Scientist: The target is a Rieske (2Fe-2S) iron-sulfur domain-containing protein from the Terrabacteria group.

Target sequence: MIGLAGDSLCAARNRCPHLGFSLTKGPGGLRYADGQVVCPWHNSRFDLASGDNLDWAPGFAGRDMPSWSRKLIALGRKPSPLTTYEVIVEGDDVYVEL

Starting minibinder: GLIIKAGKNLSKYRNLPGPYAYPYGNEKKEIDKMFRLHRRALPSFIDEFPDKEKMKREVKKQLRKEIKIEKKKGRYHIARNYRRLLRLLQ

Predicted structure:
């Protein structure tokens, strides 16, 4: 998964650290803005450049749920960051170091 | 580590969508898999609350709301899965 954060190209593994589902395909749809990706499954929010988790499993499928439900939604999984990769730009070509 | 070619540099074209990945898979099967995990966790989640009956009522209320919303969106597979959760509490 590659996206633009400010002027920088950033890369991360296309698997949400929550339950390993895709960050780009799921019931909440592809949500990306301001260098942040939102998991389409449980709405976890991440900074793409750093991989940092900014909000952890607040809901499902693009809808946030009441705060009392967070433990049920998270299924006992603790906040974890994205796996990020180095991006190498050579002219018009983009490379990723895994 | 392994270096792979990921594509063309599109950063020159402002306002391009990202991240880039093809979004397709068997979404229905993945939804079923995800809801199975939540269905297995739901009884224990309720049992952890001091007022179990109050929490059960709140979960039912939320599930009924979500079923209505997902049906309005035409996401009937998700609505069916919420209904299966609701049946566990009856």
């Amino acid at each position: 998964m590659i996206g633009l954060a400010g002027d920088s190209l950033c890369a991360a593994r296309n698997r949400c650290p929550h339950l390993g589902f895709s960050l780009t395909k799921g019931p909440g749809g592809l949500r990306y803005a301001d260098g942040q990706v939102v998991c389409p499954w449980h709405n976890s929010r991440f900074d793409l450049a750093s991989g940092d988790n900014l909000d952890w499993a607040p809901g499902f499928a693009g809808r946030d749920m009441p705060s009392w439900s967070r433990k049920l939604i998270a299924l006992g999984r603790k906040p974890s960051p994205l796996t990020t990769y180095e991006v190498i730009v050579e002219g018009d070509d983009v490379y990723v170091e895994l | 580590g392994l270096i792979i070619k990921a594509g063309k540099n599109l950063s020159k074209y402002r306002n391009l969508p990202g991240p880039y990945a093809y979004p397709y898979g068997n979404e229905k099967k993945e939804i079923d898999k995800m809801f199975r995990l939540h269905r297995r966790a739901l009884p224990s989640f309720i049992d952890e609350f001091p007022d179990k009956e109050k929490m059960k009522r709140e979960v039912k209320k939320q599930l009924r709301k979500e079923i209505k919303i997902e049906k309005k969106k035409g996401r009937y597979h998700i609505a069916r899965n919420y209904r299966r959760l609701l049946r566990l509490l009856q």

Colleague: Every structure, gain, loss and tie described here is a computational estimate, not a measurement.

Scientist: Gain, loss or no change from the binder swaps p.Asn9Ser/p.Gly18Ile/p.His38Tyr?

Colleague: A predicted gain, so this becomes the template for further swaps. In the binder's second helix, Tyr38 keeps histidine's hydrogen bonds to target His42 and the Ile73 backbone, while its larger ring packs against Leu72 and Ile73 as well as Leu75. That may outweigh binder Ser9 losing a backbone bond to target Asp92. Binder Ile18 only grazes target Ile2, but no swap can be credited alone.

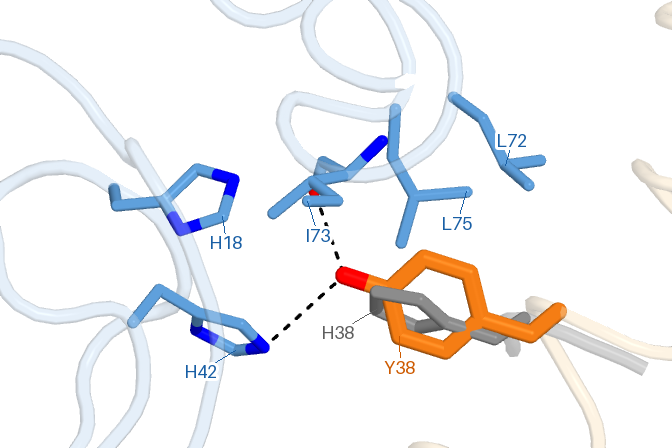
The p.His38Tyr swap, with the old side chain gray, the new one orange, and target residues including His42, Leu72, Ile73 and Leu75 blue. In every panel, a dashed line is a polar contact in that particular model; only those that persist from model to model count as bonds in the text.

Scientist: Is binding better after p.Leu2Met/p.Leu37Tyr/p.Glu66Lys, or not?

Colleague: It's predicted to be far worse, so the template stays. There, binder Leu2 and Leu37 meet target Leu98 and Leu75, and binder Glu66 forms a salt bridge with target Arg63. Lysine could turn that attraction into repulsion, but this design has no reliable bound structure to check.

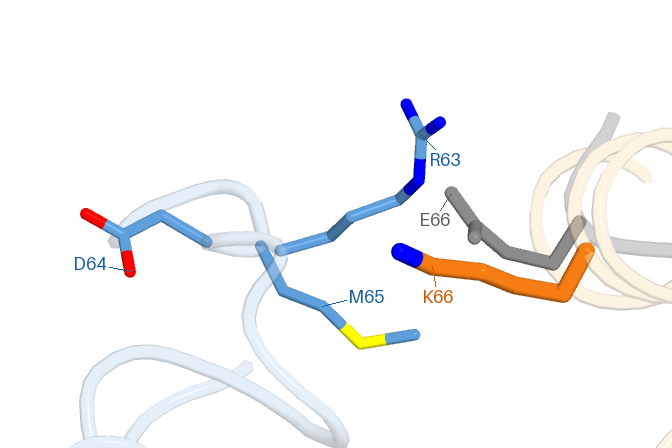
The p.Glu66Lys swap beside target Arg63, Asp64 and Met65.

Scientist: Is p.Ile4Leu/p.Gly7Lys/p.Tyr20Phe likely to gain or lose affinity?

Colleague: Likely to gain, making it the new template. Without its hydroxyl, binder loop residue Phe20 settles against target Met1 and Ile2, plausibly a better hydrophobic match. Binder Leu4 preserves the strand's contacts with target Val96 and Leu98. Binder Lys7 loses glycine's backbone bond to target Val94, while neighbouring Lys8 gains one to target Asp92. The separate contributions are unresolved.

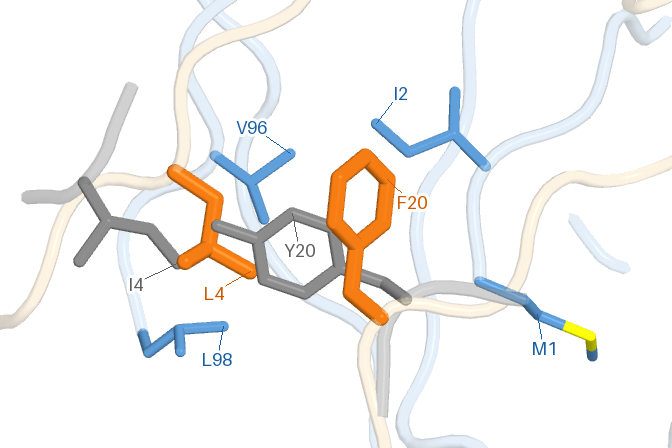
The p.Ile4Leu/p.Tyr20Phe swaps with target Met1, Ile2, Val96 and Leu98.

Scientist: Explain whether p.Arg14Leu/p.Gln62Met/p.Arg84Glu gains or loses affinity compared with the template.

Colleague: It loses predicted affinity and is dropped. Binder Leu14 trades packing against target Leu4 for a backbone bond and reaches target Leu9, but binder Leu10 and Tyr13 lose packing nearby. In the binder's third helix, Met62 keeps target Met65 and Trp68 but releases Pro66. Those losses may dominate, since binder position 84 makes no lasting contact either way.

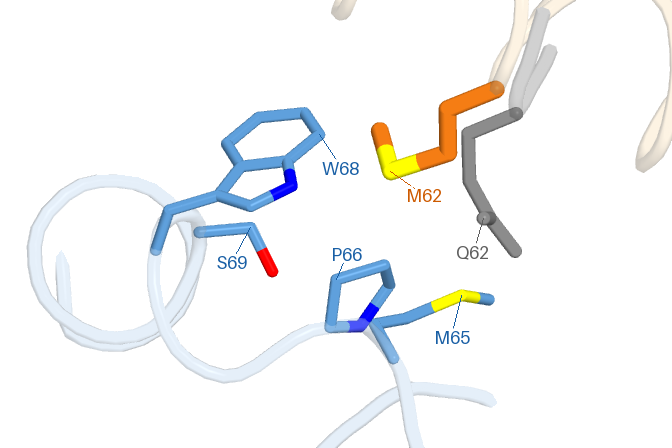
The p.Gln62Met swap with target Met65, Pro66 and Trp68.

Scientist: Is the p.Tyr13Ile/p.Leu37Tyr/p.Gln62Met design a better binder than the template?

Colleague: No, they're predicted to be on par, and the template stays. In the binder's first helix, Tyr13 covers target Ile2, Gly3, Leu4 and Leu9; the smaller isoleucine meets Ile2 and Val94. Binder Tyr37 still rests on target Leu75, and binder Met62 retains only target Trp68. New contacts elsewhere with target Asp92, Val94 and Glu97 may compensate.

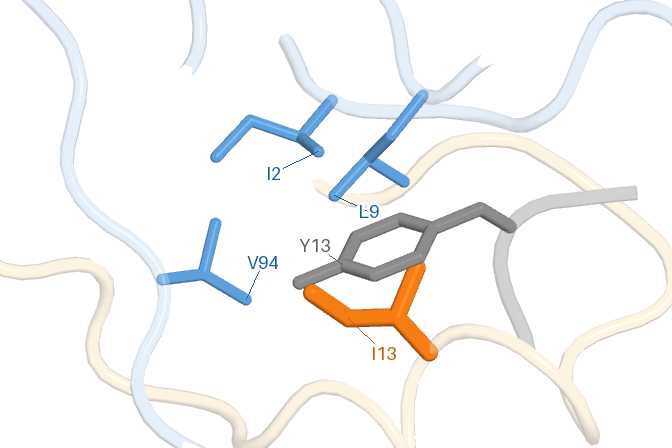
The p.Tyr13Ile swap with target Ile2, Leu9 and Val94, the old binder overlaid on the new pose.

Scientist: Gain, loss or no change from p.Pro17Trp/p.Phe45Tyr/p.Arg75Tyr?

Colleague: A predicted loss. Binder Arg75 donates hydrogen bonds from a loop to the backbone of target Pro27 and Ala61, and tyrosine replaces neither, a plausible cost. Binder Trp17 leaves proline's patch on target Met1, Leu30 and Tyr32 for Ile2, Gly3 and Leu4. Binder Tyr45 exchanges packing against target Trp68 for a bond to its backbone.

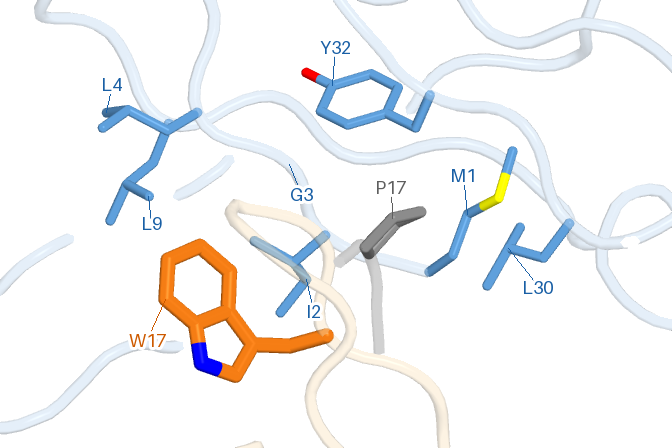
The p.Pro17Trp swap with target Met1 through Leu4, Leu30 and Tyr32.

Scientist: Is binding better after p.Leu16Gln/p.Ile18Leu/p.Ile78Met, or not?

Colleague: No, it's computed to be worse. Binder Leu16 lies against target Leu30, whereas polar glutamine only brushes target Tyr32, so lost hydrophobic contact may matter. Binder Leu18 keeps its backbone bond to target Ile2. Binder Met78 still meets target Phe60, though binder Arg75 loses its bond to target Ala61.

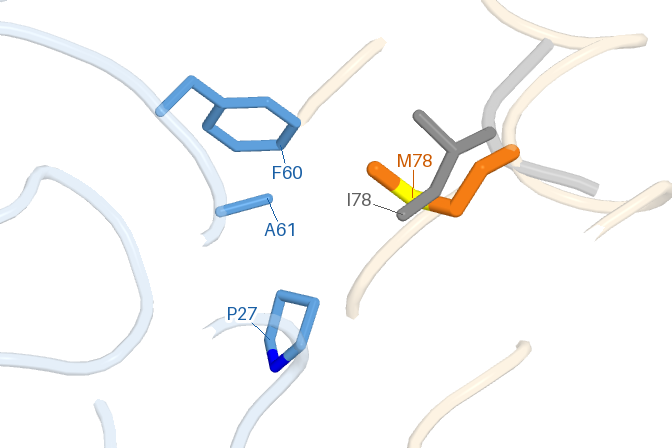
The p.Ile78Met swap with target Pro27, Phe60 and Ala61.

Scientist: Assess whether p.Leu37Met/p.Tyr38Ile/p.Gln62Phe is likely to gain or lose affinity.

Colleague: Likely to lose. Binder Ile38 still touches target Leu72 and Leu75, but its side chain cannot hydrogen-bond to His42 or Ile73. That may cost more than binder Met37 recovers by reaching target Leu19. Binder Phe62 keeps glutamine's partners.

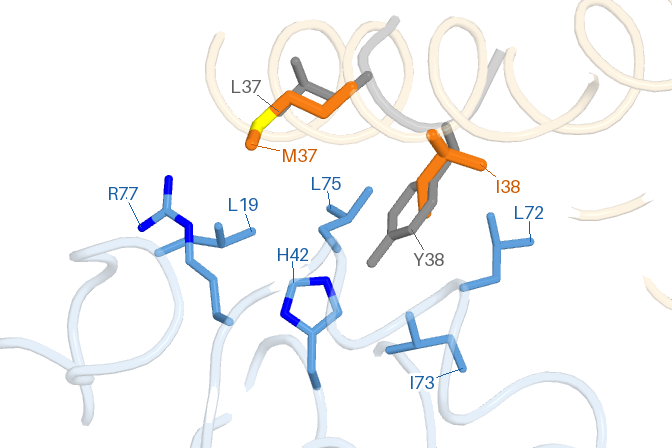
The p.Leu37Met/p.Tyr38Ile swaps with target Leu19, His42, Leu72, Ile73 and Leu75.

Scientist: Does p.Tyr24Trp/p.Glu30Gln/p.Gln62Glu gain or lose affinity against the template?

Colleague: It loses modelled affinity. Binder Glu62 lets go of target Met65, perhaps because a charge suits that hydrophobic patch poorly. Binder Gln30 retains target Phe21 and Trp41, and binder Trp24, at a previously unengaged position, merely skims target Lys25. Farther away, binder Tyr13 loses its backbone bond to target Leu4.

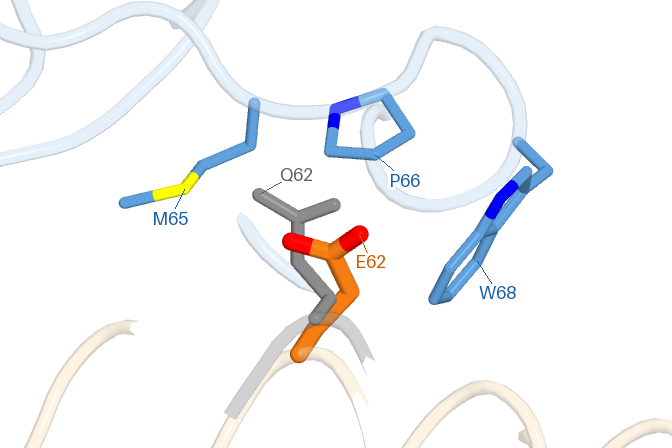
The p.Gln62Glu swap with target Met65, Pro66 and Trp68.

Scientist: Is the p.Leu10Met/p.Arg14Gln/p.Tyr38Gln design a better binder than the template?

Colleague: No, it's predicted to be far poorer. Binder positions 10 and 14 disengage from target Leu9 and Leu4. Binder Gln38, although polar, reproduces neither of tyrosine's hydrogen bonds and touches only target Leu75. Weakening two separate patches together may explain the large drop.

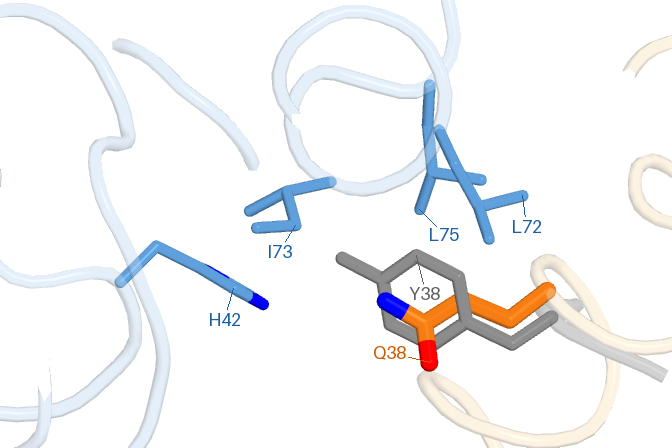
The p.Tyr38Gln swap with target His42, Leu72, Ile73 and Leu75.

Scientist: Gain, loss or no change from p.Leu4Ile/p.Tyr13Arg/p.Gln62Tyr?

Colleague: A large predicted loss. Binder Ile4 and Tyr62 preserve the existing contacts, so suspicion falls on binder Arg13, which abandons the target surface around Ile2, Leu4 and Leu9. Isoleucine here appeared in a design that tied, suggesting this surface accepts another hydrophobic group more readily than a charge.

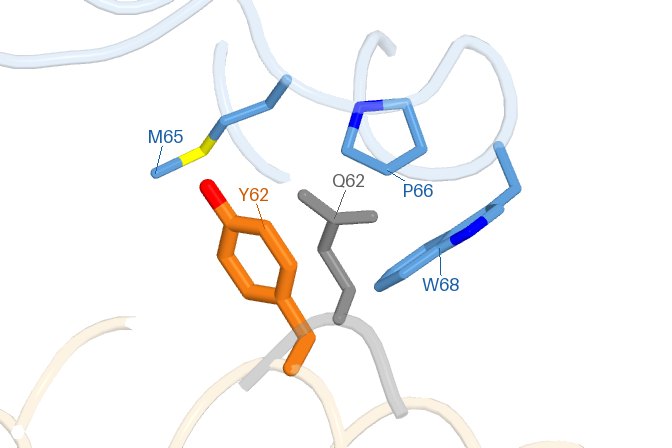
The p.Gln62Tyr swap with target Met65, Pro66 and Trp68.

Scientist: Is binding better after p.Phe20Leu/p.Ala41Phe/p.Phe45His, or not?

Colleague: It's expected to be far worse. No dependable pose emerges, so only the template offers clues. Binder Phe20 covers target Met1 and Ile2, and binder Phe45 covers target Trp68 and Leu72; smaller or more polar replacements might fit less well. A ring replacing binder Ala41 might also crowd target Leu72 and Leu75.

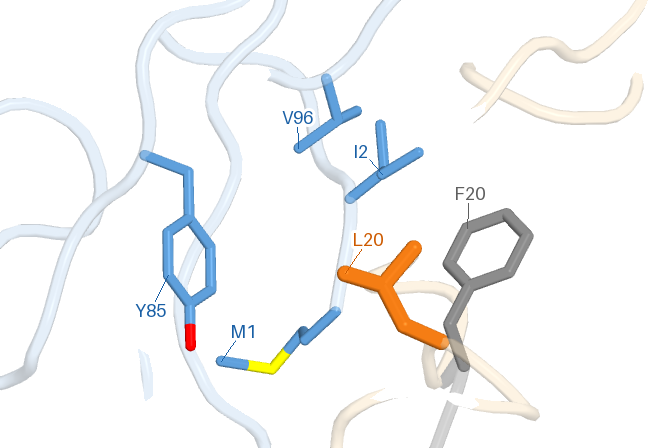
The p.Phe20Leu swap with target Met1, Ile2, Tyr85 and Val96.

Scientist: Is p.Gly1Leu/p.Glu30Ile/p.Met34Gln likely to gain or lose affinity?

Colleague: Likely neither; predicted affinity holds, and the template stays. Binder Ile30 meets target Phe21 and Trp41 as glutamate does, suggesting the charge is dispensable. Binder Gln34 trades packing against target His42 and Phe60 for a hydrogen bond to His42 and contact with Phe21, possibly an even exchange. Binder Leu1 adds packing against target Glu97.

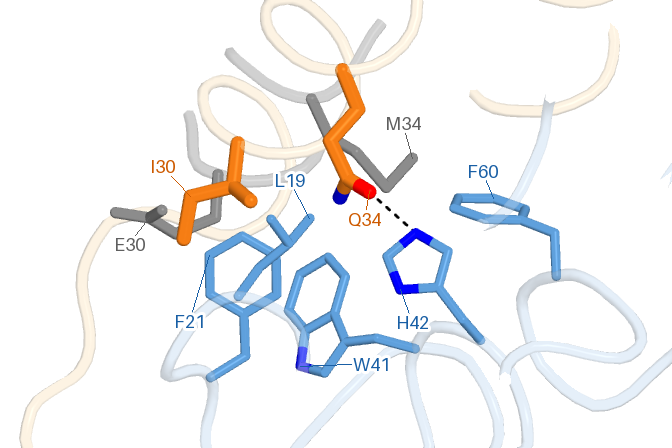
The p.Glu30Ile/p.Met34Gln swaps with target Phe21, Trp41, His42 and Phe60.

Scientist: Explain whether p.Tyr24Glu/p.Ile31Trp/p.Glu66Trp gains or loses affinity.

Colleague: It loses computed affinity. Binder Trp31 extends beyond target Trp41 to Pro27 and Phe60, but binder Trp66, while also reaching Phe60, forfeits the salt bridge to target Arg63. Binder Glu24 makes only glancing contacts, and binder Lys8 loses its backbone bond to target Asp92. The added bulk apparently fails to repay those losses.

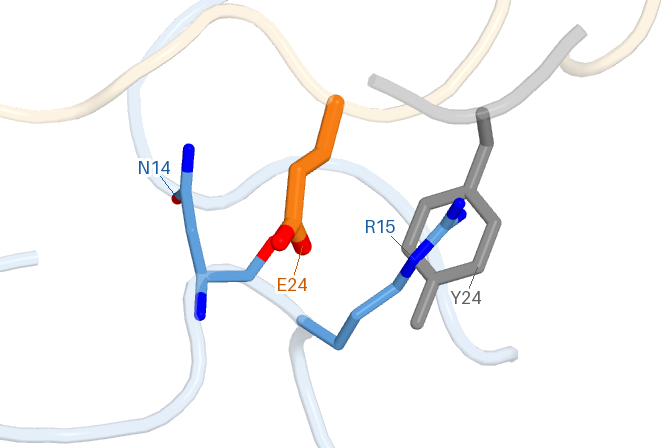
The p.Tyr24Glu swap with target Asn14 and Arg15, the old binder overlaid on the new pose.

Scientist: Is the p.Ile31Val/p.Leu42Phe/p.Glu66Pro design a better binder than the template?

Colleague: No, it's predicted to be much poorer, and its placement is too uncertain to read contacts from. Binder Pro66 removes the charge that pairs with target Arg63 and may distort the helix, since proline lacks a backbone hydrogen-bond donor. Binder Val31 offers target Trp41 less surface, and binder Phe42 adds bulk near target Leu72.

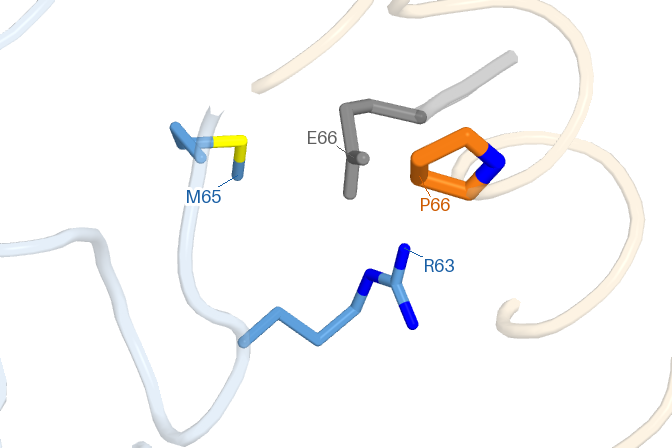
The p.Glu66Pro swap with target Arg63 and Met65, the variant overlaid on the template's pose.

Scientist: Gain, loss or no change from p.Lys8Ala/p.Tyr82Phe/p.Gln90Asn?

Colleague: A modelled loss. Binder Lys8 lies along target Val89, Asp92 and Val94; alanine loses most of that contact and the backbone bond to Asp92, suggesting the long side chain helps seat this loop. Binder Phe82 packs more firmly against target Phe60, and binder position 90 remains off the interface.

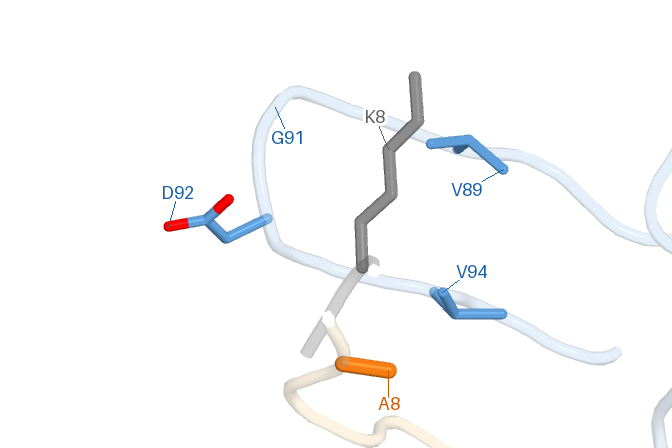
The p.Lys8Ala swap with target Val89, Asp92 and Val94.

Scientist: Is binding better after p.Leu2Met/p.Lys5Leu/p.Gln62Met, or not?

Colleague: No, the prediction is worse. Binder Leu5 loses lysine's salt bridge to target Asp93, and the strand pairing slips by one residue: binder positions 1, 3 and 5 now bond to target Leu98, Val96 and Val94. Binder Met2 moves from target Leu98 to Tyr95 and Glu97. Binder Met62 keeps glutamine's contacts, so the strand seems the likelier cause.

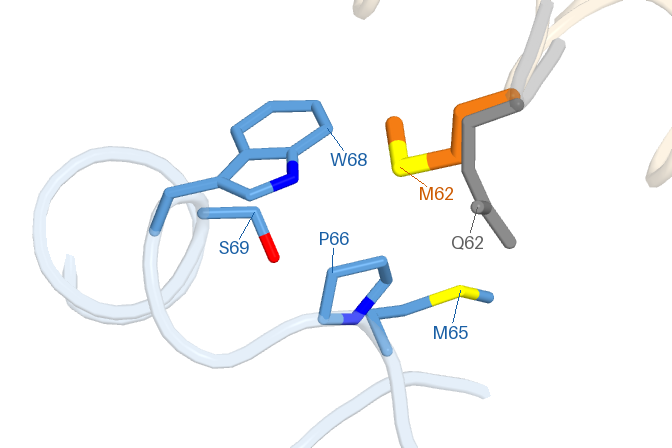
The p.Gln62Met swap beside target Met65, Pro66, Trp68 and Ser69.

Scientist: Assess whether p.Leu4Gly/p.Phe49Tyr/p.Gln62Arg is likely to gain or lose affinity.

Colleague: Likely to lose. Binder Gly4 gives up the backbone bond to target Val96 and most contact with Leu98, perhaps because flexible glycine supports a strand poorly. Binder Arg62 leaves target Met65 and brings a like charge near target Arg63. Binder Tyr49 loses a faint contact with target Trp68.

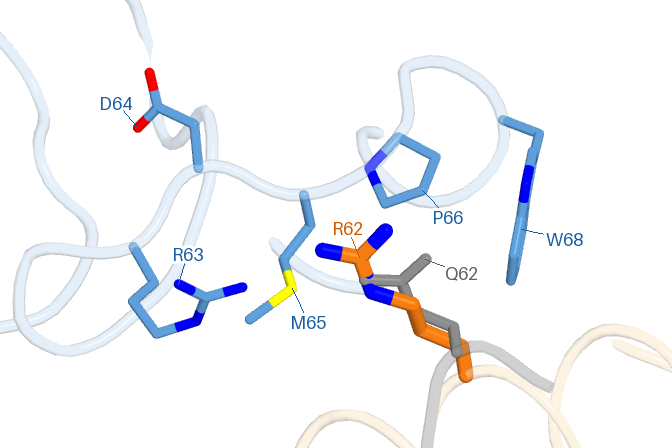
The p.Gln62Arg swap with target Arg63, Met65, Pro66 and Trp68.

Scientist: Does p.Glu27Ile/p.Leu37Gln/p.Tyr38Phe gain or lose affinity against the template?

Colleague: It loses predicted affinity. Binder Phe38 keeps packing against target Ile73 and Leu75 but loses Leu72 and both hydrogen bonds, suggesting tyrosine's hydroxyl matters. However, binder Ile27 also shifts from target Gly26, Pro27 and Trp41 to Lys25, so the cause isn't isolated. Binder Gln37 still meets target Leu75.

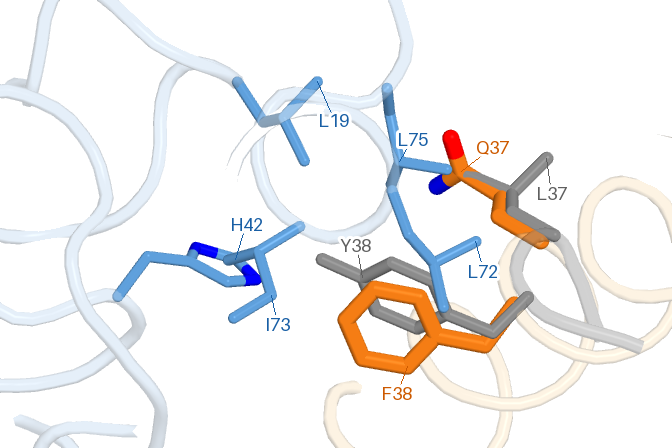
The p.Leu37Gln/p.Tyr38Phe swaps with target His42, Leu72, Ile73 and Leu75.

Scientist: Which design comes out best overall?

Colleague: The template carrying p.Asn9Ser/p.Gly18Ile/p.His38Tyr and p.Ile4Leu/p.Gly7Lys/p.Tyr20Phe. It's predicted to bind far better than the start, with a confidently modelled interface.

Its sequence: GLILKAKKSLSKYRNLPIPFAYPYGNEKKEIDKMFRLYRRALPSFIDEFPDKEKMKREVKKQLRKEIKIEKKKGRYHIARNYRRLLRLLQ

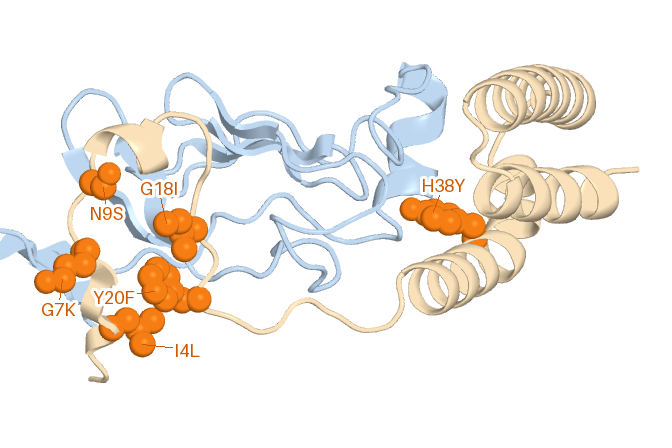
The whole final complex, with the target pale blue, the binder pale orange and side chains that differ from the start as orange spheres.

Scientist: What does this target want from a binder?

Colleague: The predictions favor a binder strand whose positions 2, 4 and 6 pair with target Leu98, Val96 and Val94, with leucine or isoleucine at 4. Binder Lys5 complements target Asp93, and binder Lys8 lies beside target Asp92. The hydrophobic surface around target Ile2 appears to suit tyrosine or isoleucine at binder position 13 and phenylalanine at 20.

Along the helices, they favor binder Tyr38, which combines ring packing with hydrogen bonds to target His42 and Ile73. Hydrophobic binder residues Ile31, Phe35 and Phe45 cover target Trp41, Phe60 and Trp68, binder Glu66 pairs with target Arg63, and binder Arg75 reaches the target backbone from a loop. Binder positions 30, 34 and 37 seem more tolerant.

They disfavor glycine at binder position 4, alanine at 8, charge at 13 or 62, and giving up Tyr38, Glu66 or Arg75. Because the swaps come in groups, each of these preferences remains an inference.